Sequence changes in a minibinder against CheD

The target is the probable chemoreceptor glutamine deamidase CheD from Planctomycetia.

Target sequence: MTTPRPAESARFHAAALGIGEIGVGRDQGQLRTFVGSCVGLALYDRRIRIAGLAHIMLPDSQGAGTPAGKYVDTAIPEMLRLLTALAGGATLRLSAKMAGGARMFATQAGIPIGDQNVRAIEQALGLLGIPVLARECGGSRGRRLSFDIATTELTIESLGLPPTTV

Starting binder sequence: GMSKKELKKEIKKLEKEINKINEKLALAQEKIAVKVLNEFGPSPDDPVAWKAAEEEIVKRVNANKKVQKLRKEEGAVYAKLMEVKRLLQ

This is the structural model for those sequences.
């Protein structure tokens, strides 16, 4: 409660959502994170201006407990729970935007973890009927993400490139 | 030696092992990246600081002993996987 606009901009550096964290908000404000092979997933309802952002690291919890936001299979249900509570009885009509899933470092074999995360998220959202309206996934670069609750715009900065907004 | 059925089971076991190692690598690498980015605190208007942070992330990941150990483990399991695949052919 409390932080003026300049402090929220500066807070982007110190208080961006970490691995497995979920932020939610209503009406205005920005939700921020940094991702490499992790995925930043925004779920939002533009009509009532409710949104959440999750920093998701792995596709399947395999029974691991915490934090719920760390795994696709637990993060999406937790985001729904938090957003439903914030809606206070209003029906949610959610859309998604996502970015991340980069392959910054080589591995010997297997599907890169970033690709696994993207696949898992798209499958989960598909089962829930939540459309993905923008995605900036893959590649080899980390990304700084900011989601504006009022405008529903996701600003994406790839290292060494100007920001793009989707 | 091992039957084709046994070789296929061993391949699946080794592939699961590799994926678990890759999950641990991803966690270790992402923790380093987040830490560096918080330390450098780049803004959208400072591409020089952003590039320096990327270079520092690569440097710290490659020097990190946990990452080095996990990469060696991945290499060892990968070598076993390739040998078992060769025997299946």
């Amino acid at each position: 409660m409390t932080t003026p606009r300049p402090a929220e901009s500066a807070r982007f550096h110190a208080a961006a959502l970490g691995i497995g964290e979920i932020g939610v908000g209503r009406d205005q404000g920005q939700l921020r994170t940094f991702v490499g092979s992790c995925v930043g997933l925004a779920l939002y309802d533009r009509r009532i201006r409710i949104a959440g952002l999750a920093h998701i690291m792995l596709p399947d919890s395999q029974g691991a407990g915490t934090p719920a936001g760390k795994y696709v299979d637990t993060a999406i249900p937790e985001m729904l729970r938090l957003l439903t509570a914030l809606a206070g009885g209003a029906t949610l009509r959610l859309s998604a935007k996502m970015a991340g899933g980069a392959r910054m470092f080589a591995t010997q074999a297997g599907i890169p973890i970033g690709d696994q995360n993207v696949r898992a998220i798209e499958q989960a959202l598909g089962l829930l009927g939540i459309p993905v309206l923008a995605r900036e996934c893959g590649g080899s670069r980390g990304r700084r993400l900011s989601f504006d609750i009022a405008t529903t715009e996701l600003t994406i900065e790839s290292l060494g490139l100007p920001p793009t907004t989707v | 030696g091992m039957s084709k059925k046994e070789l296929k089971k061993e391949i699946k076991k080794l592939e699961k092992e590799i994926n678990k190692i890759n999950e641990k690598l991803a966690l270790a690498q992402e923790k380093i990246a987040v830490k560096v980015l918080n330390e450098f605190g780049p803004s959208p208007d400072d591409p020089v600081a952003w590039k320096a942070a990327e270079e520092e992330i690569v440097k710290r990941v490659n020097a990190n002993k946990k990452v080095q150990k996990l990469r060696k483990e991945e290499g060892a399991v990968y070598a076993k996987l390739m040998e078992v695949k060769r025997l299946l052919q």

All structures and binding effects described here are computed, not measured.

1. G41D/P44A/A49G alters binder loop residues Gly41 and Pro44, and Ala49 in helix 2. Only Pro44 has a steady contact, with target Glu157. Swapping in these residues is predicted to strengthen binding, and they are carried forward. Ala44 retains the contact, while binder Asp41 and Glu54 gain salt bridges to target Arg144 and Arg141, respectively. Charge pairing probably contributes.

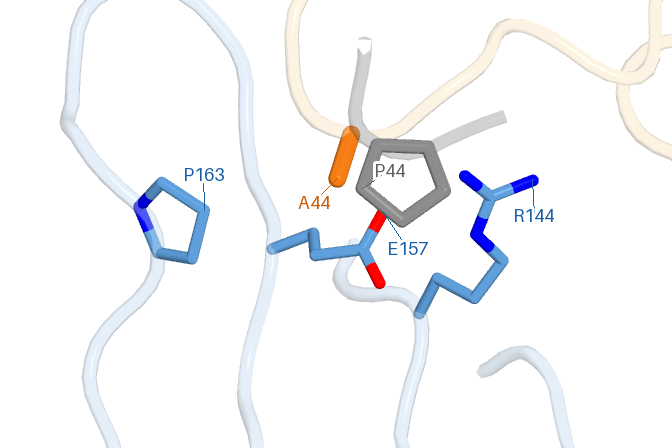
P44A is shown with the old side chain gray, the new one orange, and target Arg144, Glu157 and Pro163 blue. Dashes in these pictures mark polar contacts in a single prediction; the text counts only contacts that most of the models share.

2. N22D/Q29I alters binder helix 1, where Asn22 hydrogen-bonds to the backbone of target Ala109 and Gln29 rests against target Phe105. Once these changes are made, the predicted interaction is severely undermined. No reliable binding arrangement emerges. Aspartate lacks asparagine's side-chain hydrogen-bond donor, which may matter here.

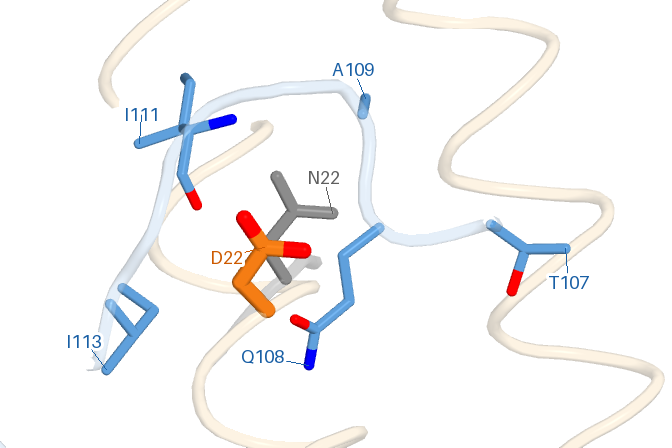
N22D is shown with target Thr107, Ala109 and Ile113.

3. E30M/L37E/R71K replaces binder Glu30 in helix 1, which hydrogen-bonds to target His55 and the Gly36 and Ser37 backbone. Binder Leu37 contacts target Phe34, and binder Arg71 grazes target Phe105. The computed verdict is strongly detrimental. The complex cannot be modelled confidently, plausibly because methionine cannot replace the carboxylate's hydrogen bonds.

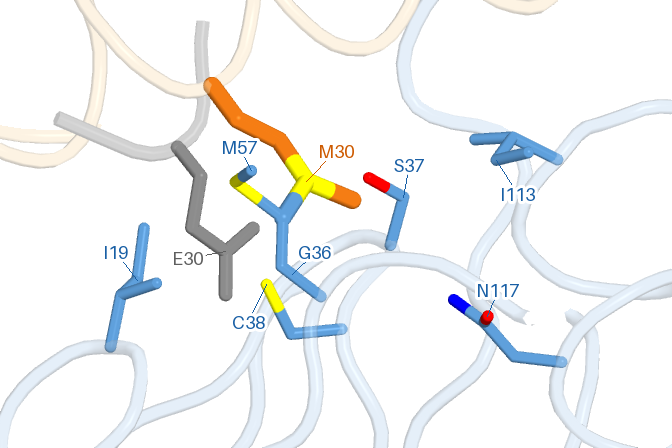
E30M is shown with target Ile19, Gly36, Ser37 and Cys38.

4. Q29R/D41F replaces binder Gln29, beside target Phe105, and binder Asp41, paired with target Arg144. Against the best design so far, the variant loses heavily on predicted affinity. Its placement is uncertain, but phenylalanine cannot keep the salt bridge, a possible cause.

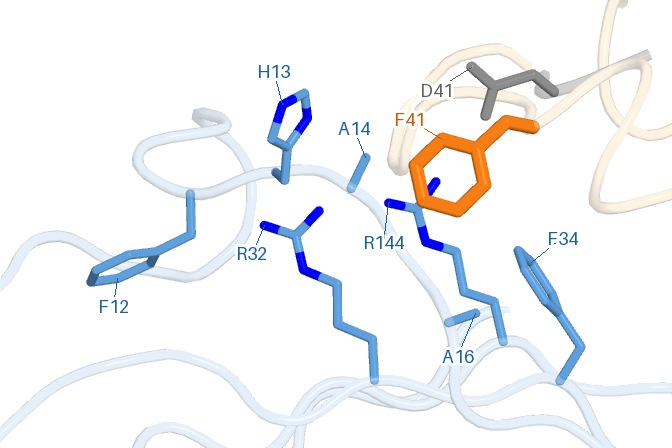
D41F is shown with target His13, Phe34 and Arg144.

5. L27P/E30S replaces binder Leu27, which contacts target Met57, and the hydrogen-bonding Glu30. With the binder so modified, its predicted affinity falls sharply. No dependable complex results. Proline may disrupt helix 1, and serine is probably too short to reach all of glutamate's partners.

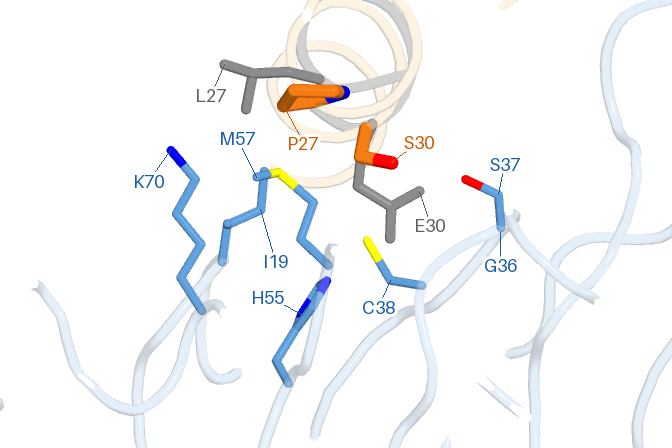
L27P/E30S is shown with target Gly36, Ser37, His55 and Met57.

6. A44M/K51W alters binder Ala44 in the loop and Lys51 in helix 2, which contact target Glu157 and Leu159, respectively. The variant is expected to bind far less tightly than the best design so far. Met44 keeps its contact, but Trp51 only brushes Leu159, and binder Glu54 loses its bridge to target Arg141. The added bulk may fit poorly.

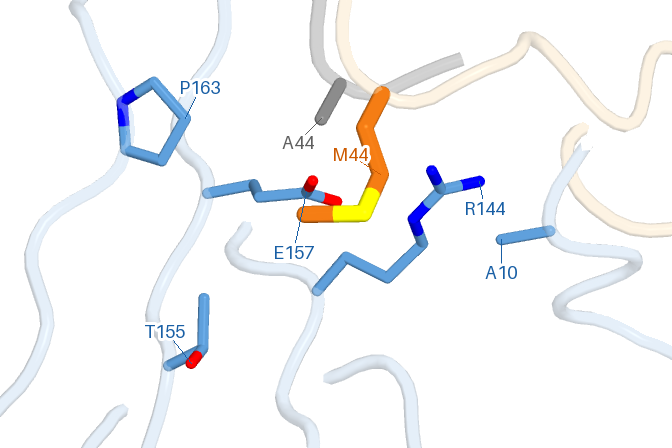
A44M is shown with target Arg144, Glu157 and Pro163.

7. K20S/E74D/Y78F alters binder Lys20, which grazes target Gln62, and two helix 3 residues. Glu74 contacts target Thr107 and hydrogen-bonds to the Gln108 backbone, while Tyr78 lies against target Gln108 and Ala109. These swaps leave a much weaker predicted binder. Phe78 preserves its contacts, Ser20 has no steady partner, and Asp74 scarcely reaches Gln108, suggesting that the shorter acid is costly.

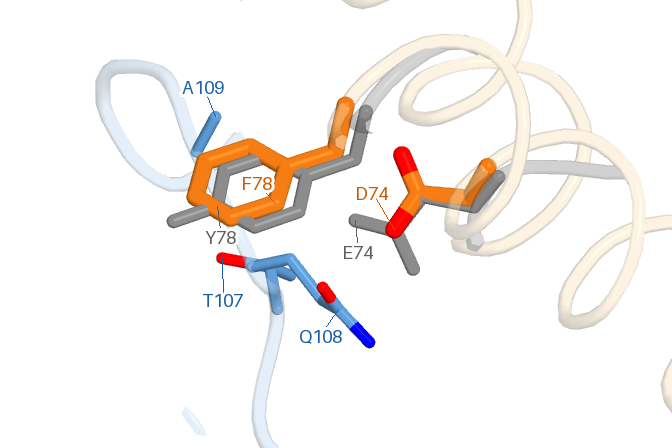
E74D/Y78F is shown with target Thr107, Gln108 and Ala109.

8. N22D/V34E/A44I replaces binder Asn22, bonded to target Ala109; binder Val34, lightly touching target Phe34 and His55; and binder Ala44, against target Glu157. Once the changes are made, the modelled interaction is greatly weakened. No confident placement is found. Losing the amide donor or adding charge beside an aromatic ring could each contribute.

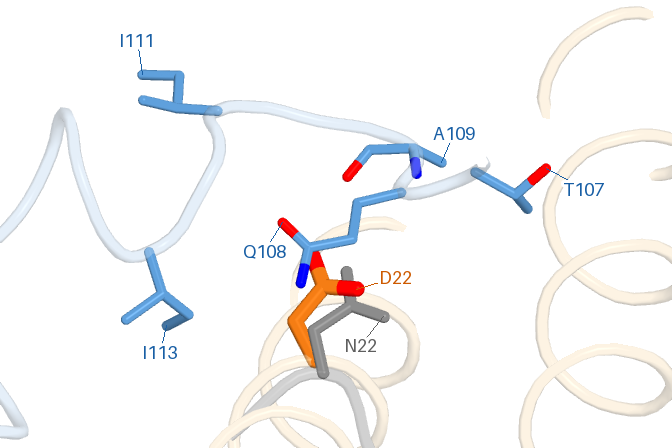
N22D is shown with target Thr107, Gln108, Ala109 and Ile113.

9. E23Q/Y78A alters binder Glu23 in helix 1, against target Leu58, and binder Tyr78, against target Gln108 and Ala109. The computed verdict is beneficial, and both changes are kept. Gln23 still meets Leu58, and Ala78 retains Gln108. Binder Arg71 and Glu74 gain hydrogen bonds to target Gln108 and Ala109, respectively. A neutral amide may suit the leucine better, and removing the ring may let helix 3 settle closer.

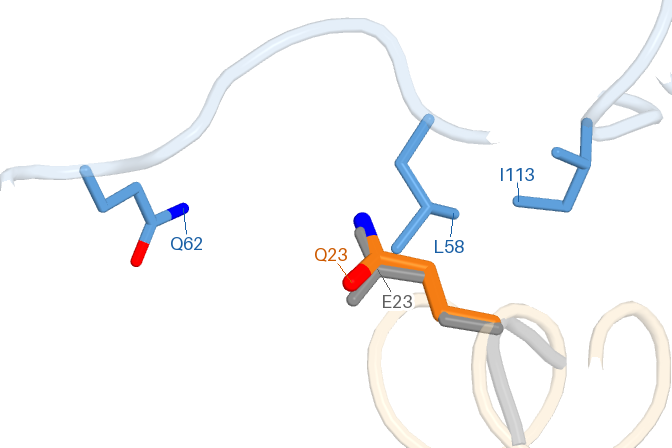
E23Q is shown with target Leu58, Gln62 and Ile113.

10. K31L/W50V replaces binder Lys31, against target Ile19, and binder Trp50 in helix 2, which spans target Arg144, Glu157, Ser158 and Leu159. Against the best design so far, the variant loses substantially on predicted affinity. Leu31 retains Ile19, but Val50 reaches only Leu159. The broad indole ring probably covers surface that valine cannot.

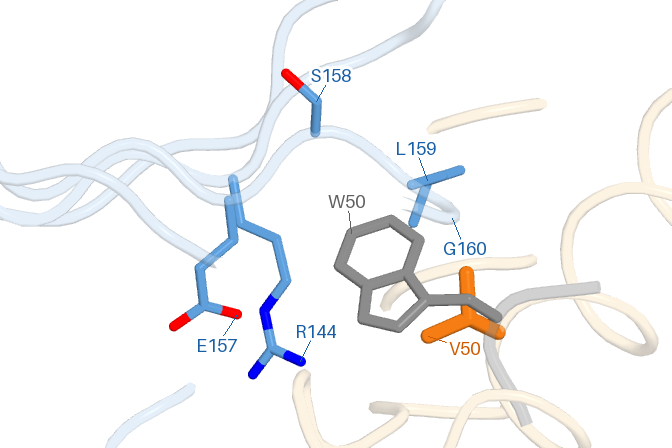
W50V is shown with target Arg144, Glu157, Ser158 and Leu159.

11. E30R/L81K replaces binder Glu30, bonded to target Gly36, Ser37 and His55, and binder Leu81 in helix 3, which skims target Ala109. With this modification, computed affinity drops steeply. No reliable arrangement is obtained. Arginine, longer and positively charged, probably mismatches a site suited to a hydrogen-bond acceptor.

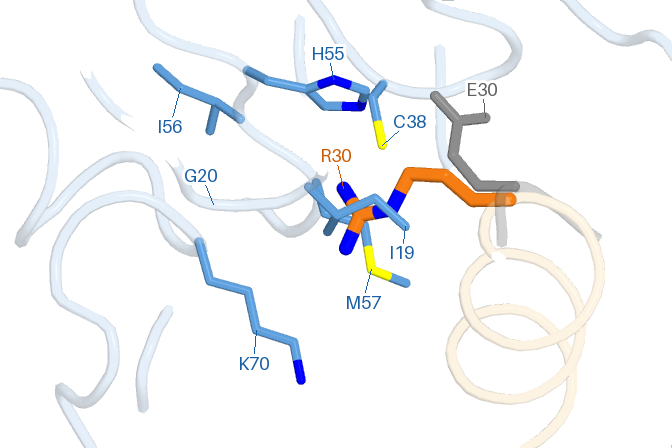
E30R is superimposed on the earlier design's pose, with target Ile19, Cys38, His55 and Lys70.

12. N22I/A44R/K51F replaces binder Asn22, which contacts target Thr107, Ala109 and Ile113. Binder Ala44 meets target Glu157, and binder Lys51 now only grazes target Leu159. The variant is expected to bind much less tightly. The binder shifts, with Phe51 against target Phe34, Ser158 and Leu159, and Arg44 away from Glu157. Ile22 lacks the backbone hydrogen bond, and the new nonpolar contacts apparently do not compensate.

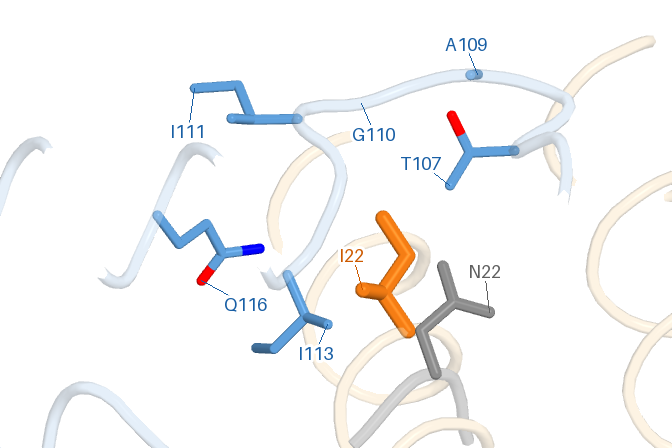
N22I is shown with target Thr107, Ala109, Gly110 and Ile113.

13. L37E/N38D/E54I alters binder Leu37, against target Phe34; binder Asn38, just touching target Ala16; and binder Glu54 in helix 2, paired with target Arg141. Swapping in these residues leaves a weaker predicted binder. Glu37 gains a bridge to target Arg144, but Asp38 has no steady contact and Ile54 cannot pair with Arg141. The new bridge may not repay that loss.

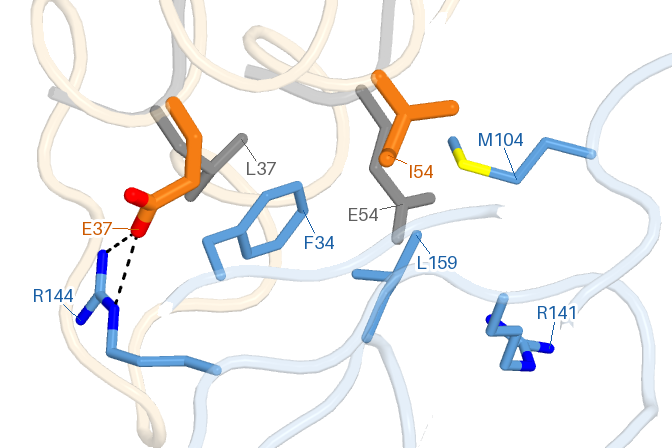
L37E/E54I is shown with target Phe34, Arg141, Arg144 and Leu159.

14. V34M/L37M alters binder helix 1, where Val34 lightly touches target Phe34 and His55, and Leu37 rests on the same phenylalanine. Once both changes are made, the predicted interaction is strengthened, and they are carried forward. Met34 now lies against both rings, and Met37 retains target Phe34. Longer, flexible nonpolar side chains probably fill this space better.

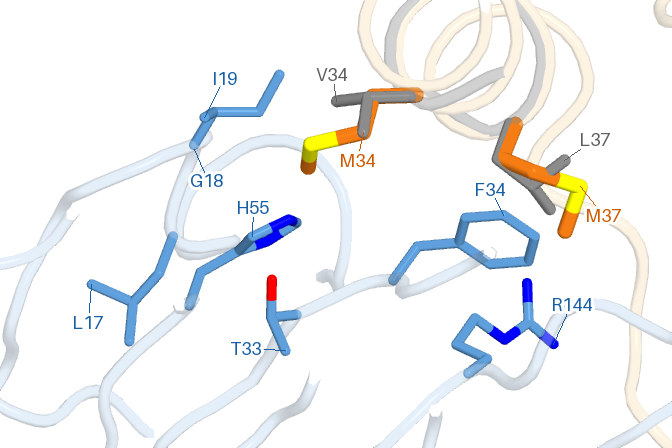
V34M/L37M is shown with target Phe34 and His55.

15. E30D/V58A/A78G shortens binder Glu30, bonded to target Gly36, Ser37 and His55; binder Val58, against target Phe105; and binder Ala78, now grazing target Gln108 and Ala109. The computed verdict is detrimental. Asp30 bonds to target Ser37 and Cys38 but misses His55, while Ala58 and Gly78 contribute little contact. Reach, as well as charge, appears to matter at position 30.

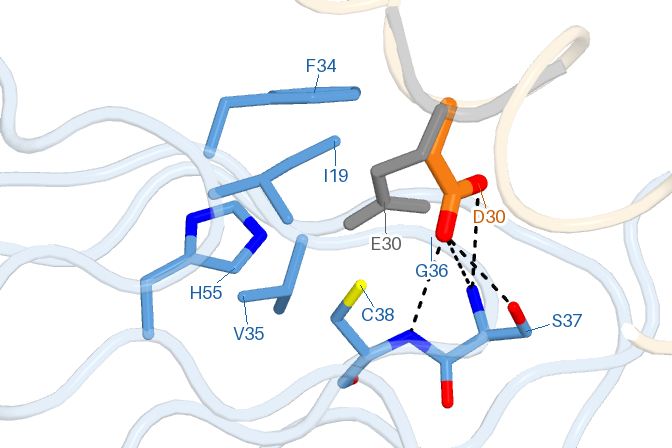
E30D is shown with target Gly36, Ser37, Cys38 and His55.

16. Q29M/P42V replaces binder Gln29, against target Phe105, and binder loop residue Pro42, whose backbone bonds to target Arg144. Against the best design so far, the variant loses on predicted affinity. Both contacts persist, so the cause may be indirect: binder Asp41 loses its salt bridge, and binder Glu30 fits less closely against target Val35 and His55.

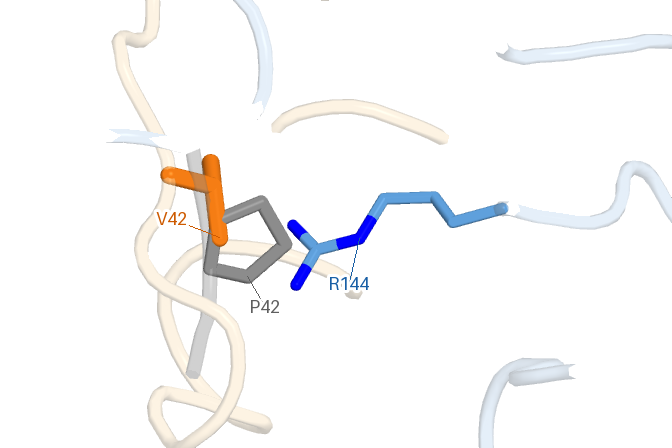
P42V is shown with target Arg144.

17. A33L/P42E/K51L alters binder Ala33 in helix 1, against target Phe34; binder Pro42, bonded to target Arg144; and binder Lys51, brushing target Leu159. With the binder so modified, predicted affinity holds about steady, and the changes are not kept. Leu33 additionally reaches target Val35 and Met104, while Glu42 and Leu51 lack steady contacts. Gains and losses may cancel.

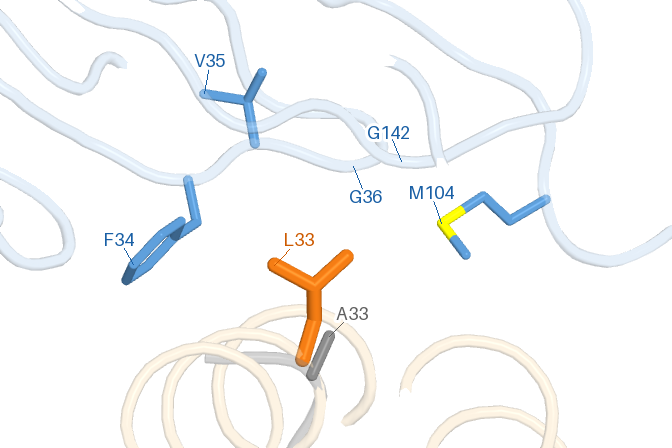
A33L is shown with target Phe34, Val35 and Met104.

The best design overall is variant 14, which carries E23Q/V34M/L37M/G41D/P44A/A49G/Y78A. Its interface is modelled confidently, and it is predicted to bind far better than the starting design.

Final sequence: GMSKKELKKEIKKLEKEINKINQKLALAQEKIAMKVMNEFDPSADDPVGWKAAEEEIVKRVNANKKVQKLRKEEGAVAAKLMEVKRLLQ

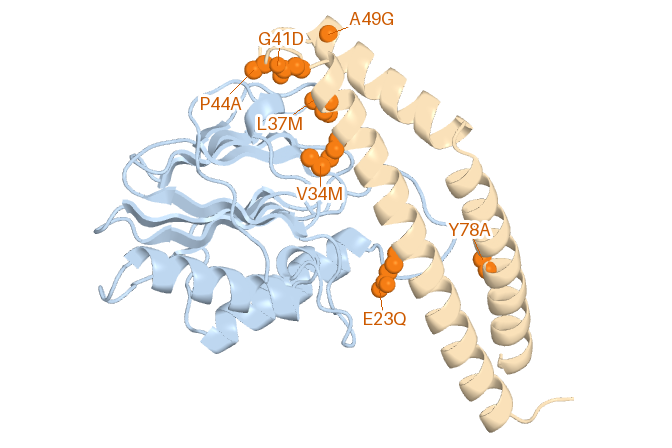
The final complex is shown with the target pale blue, the binder pale orange, and side chains that differ from the start as orange spheres.

The predictions favor a binder whose polar side chains reach the target's backbone: Asn22 at target Ala109, Glu74 at target Gln108, and Glu30 at target Gly36 and Ser37, with a further bond to His55. They also favor binder acids at 41 and 54, opposite target Arg144 and Arg141. Nonpolar contact comes from binder Trp50 across target Glu157 to Leu159, binder Met34 and Met37 around target Phe34, and binder Ile57, Val58 and Val61 around target Phe105. Glutamine at binder positions 23 and 29 and alanine at 44 and 78 complete the favored pattern.

The predictions disfavor shortening binder Glu30 or Glu74, removing or reversing the charge at 30, replacing Asn22 or Trp50, breaking the salt bridges, and adding bulk at 44 and 51 together. Because every variant combines changes, each preference at a single position remains an inference.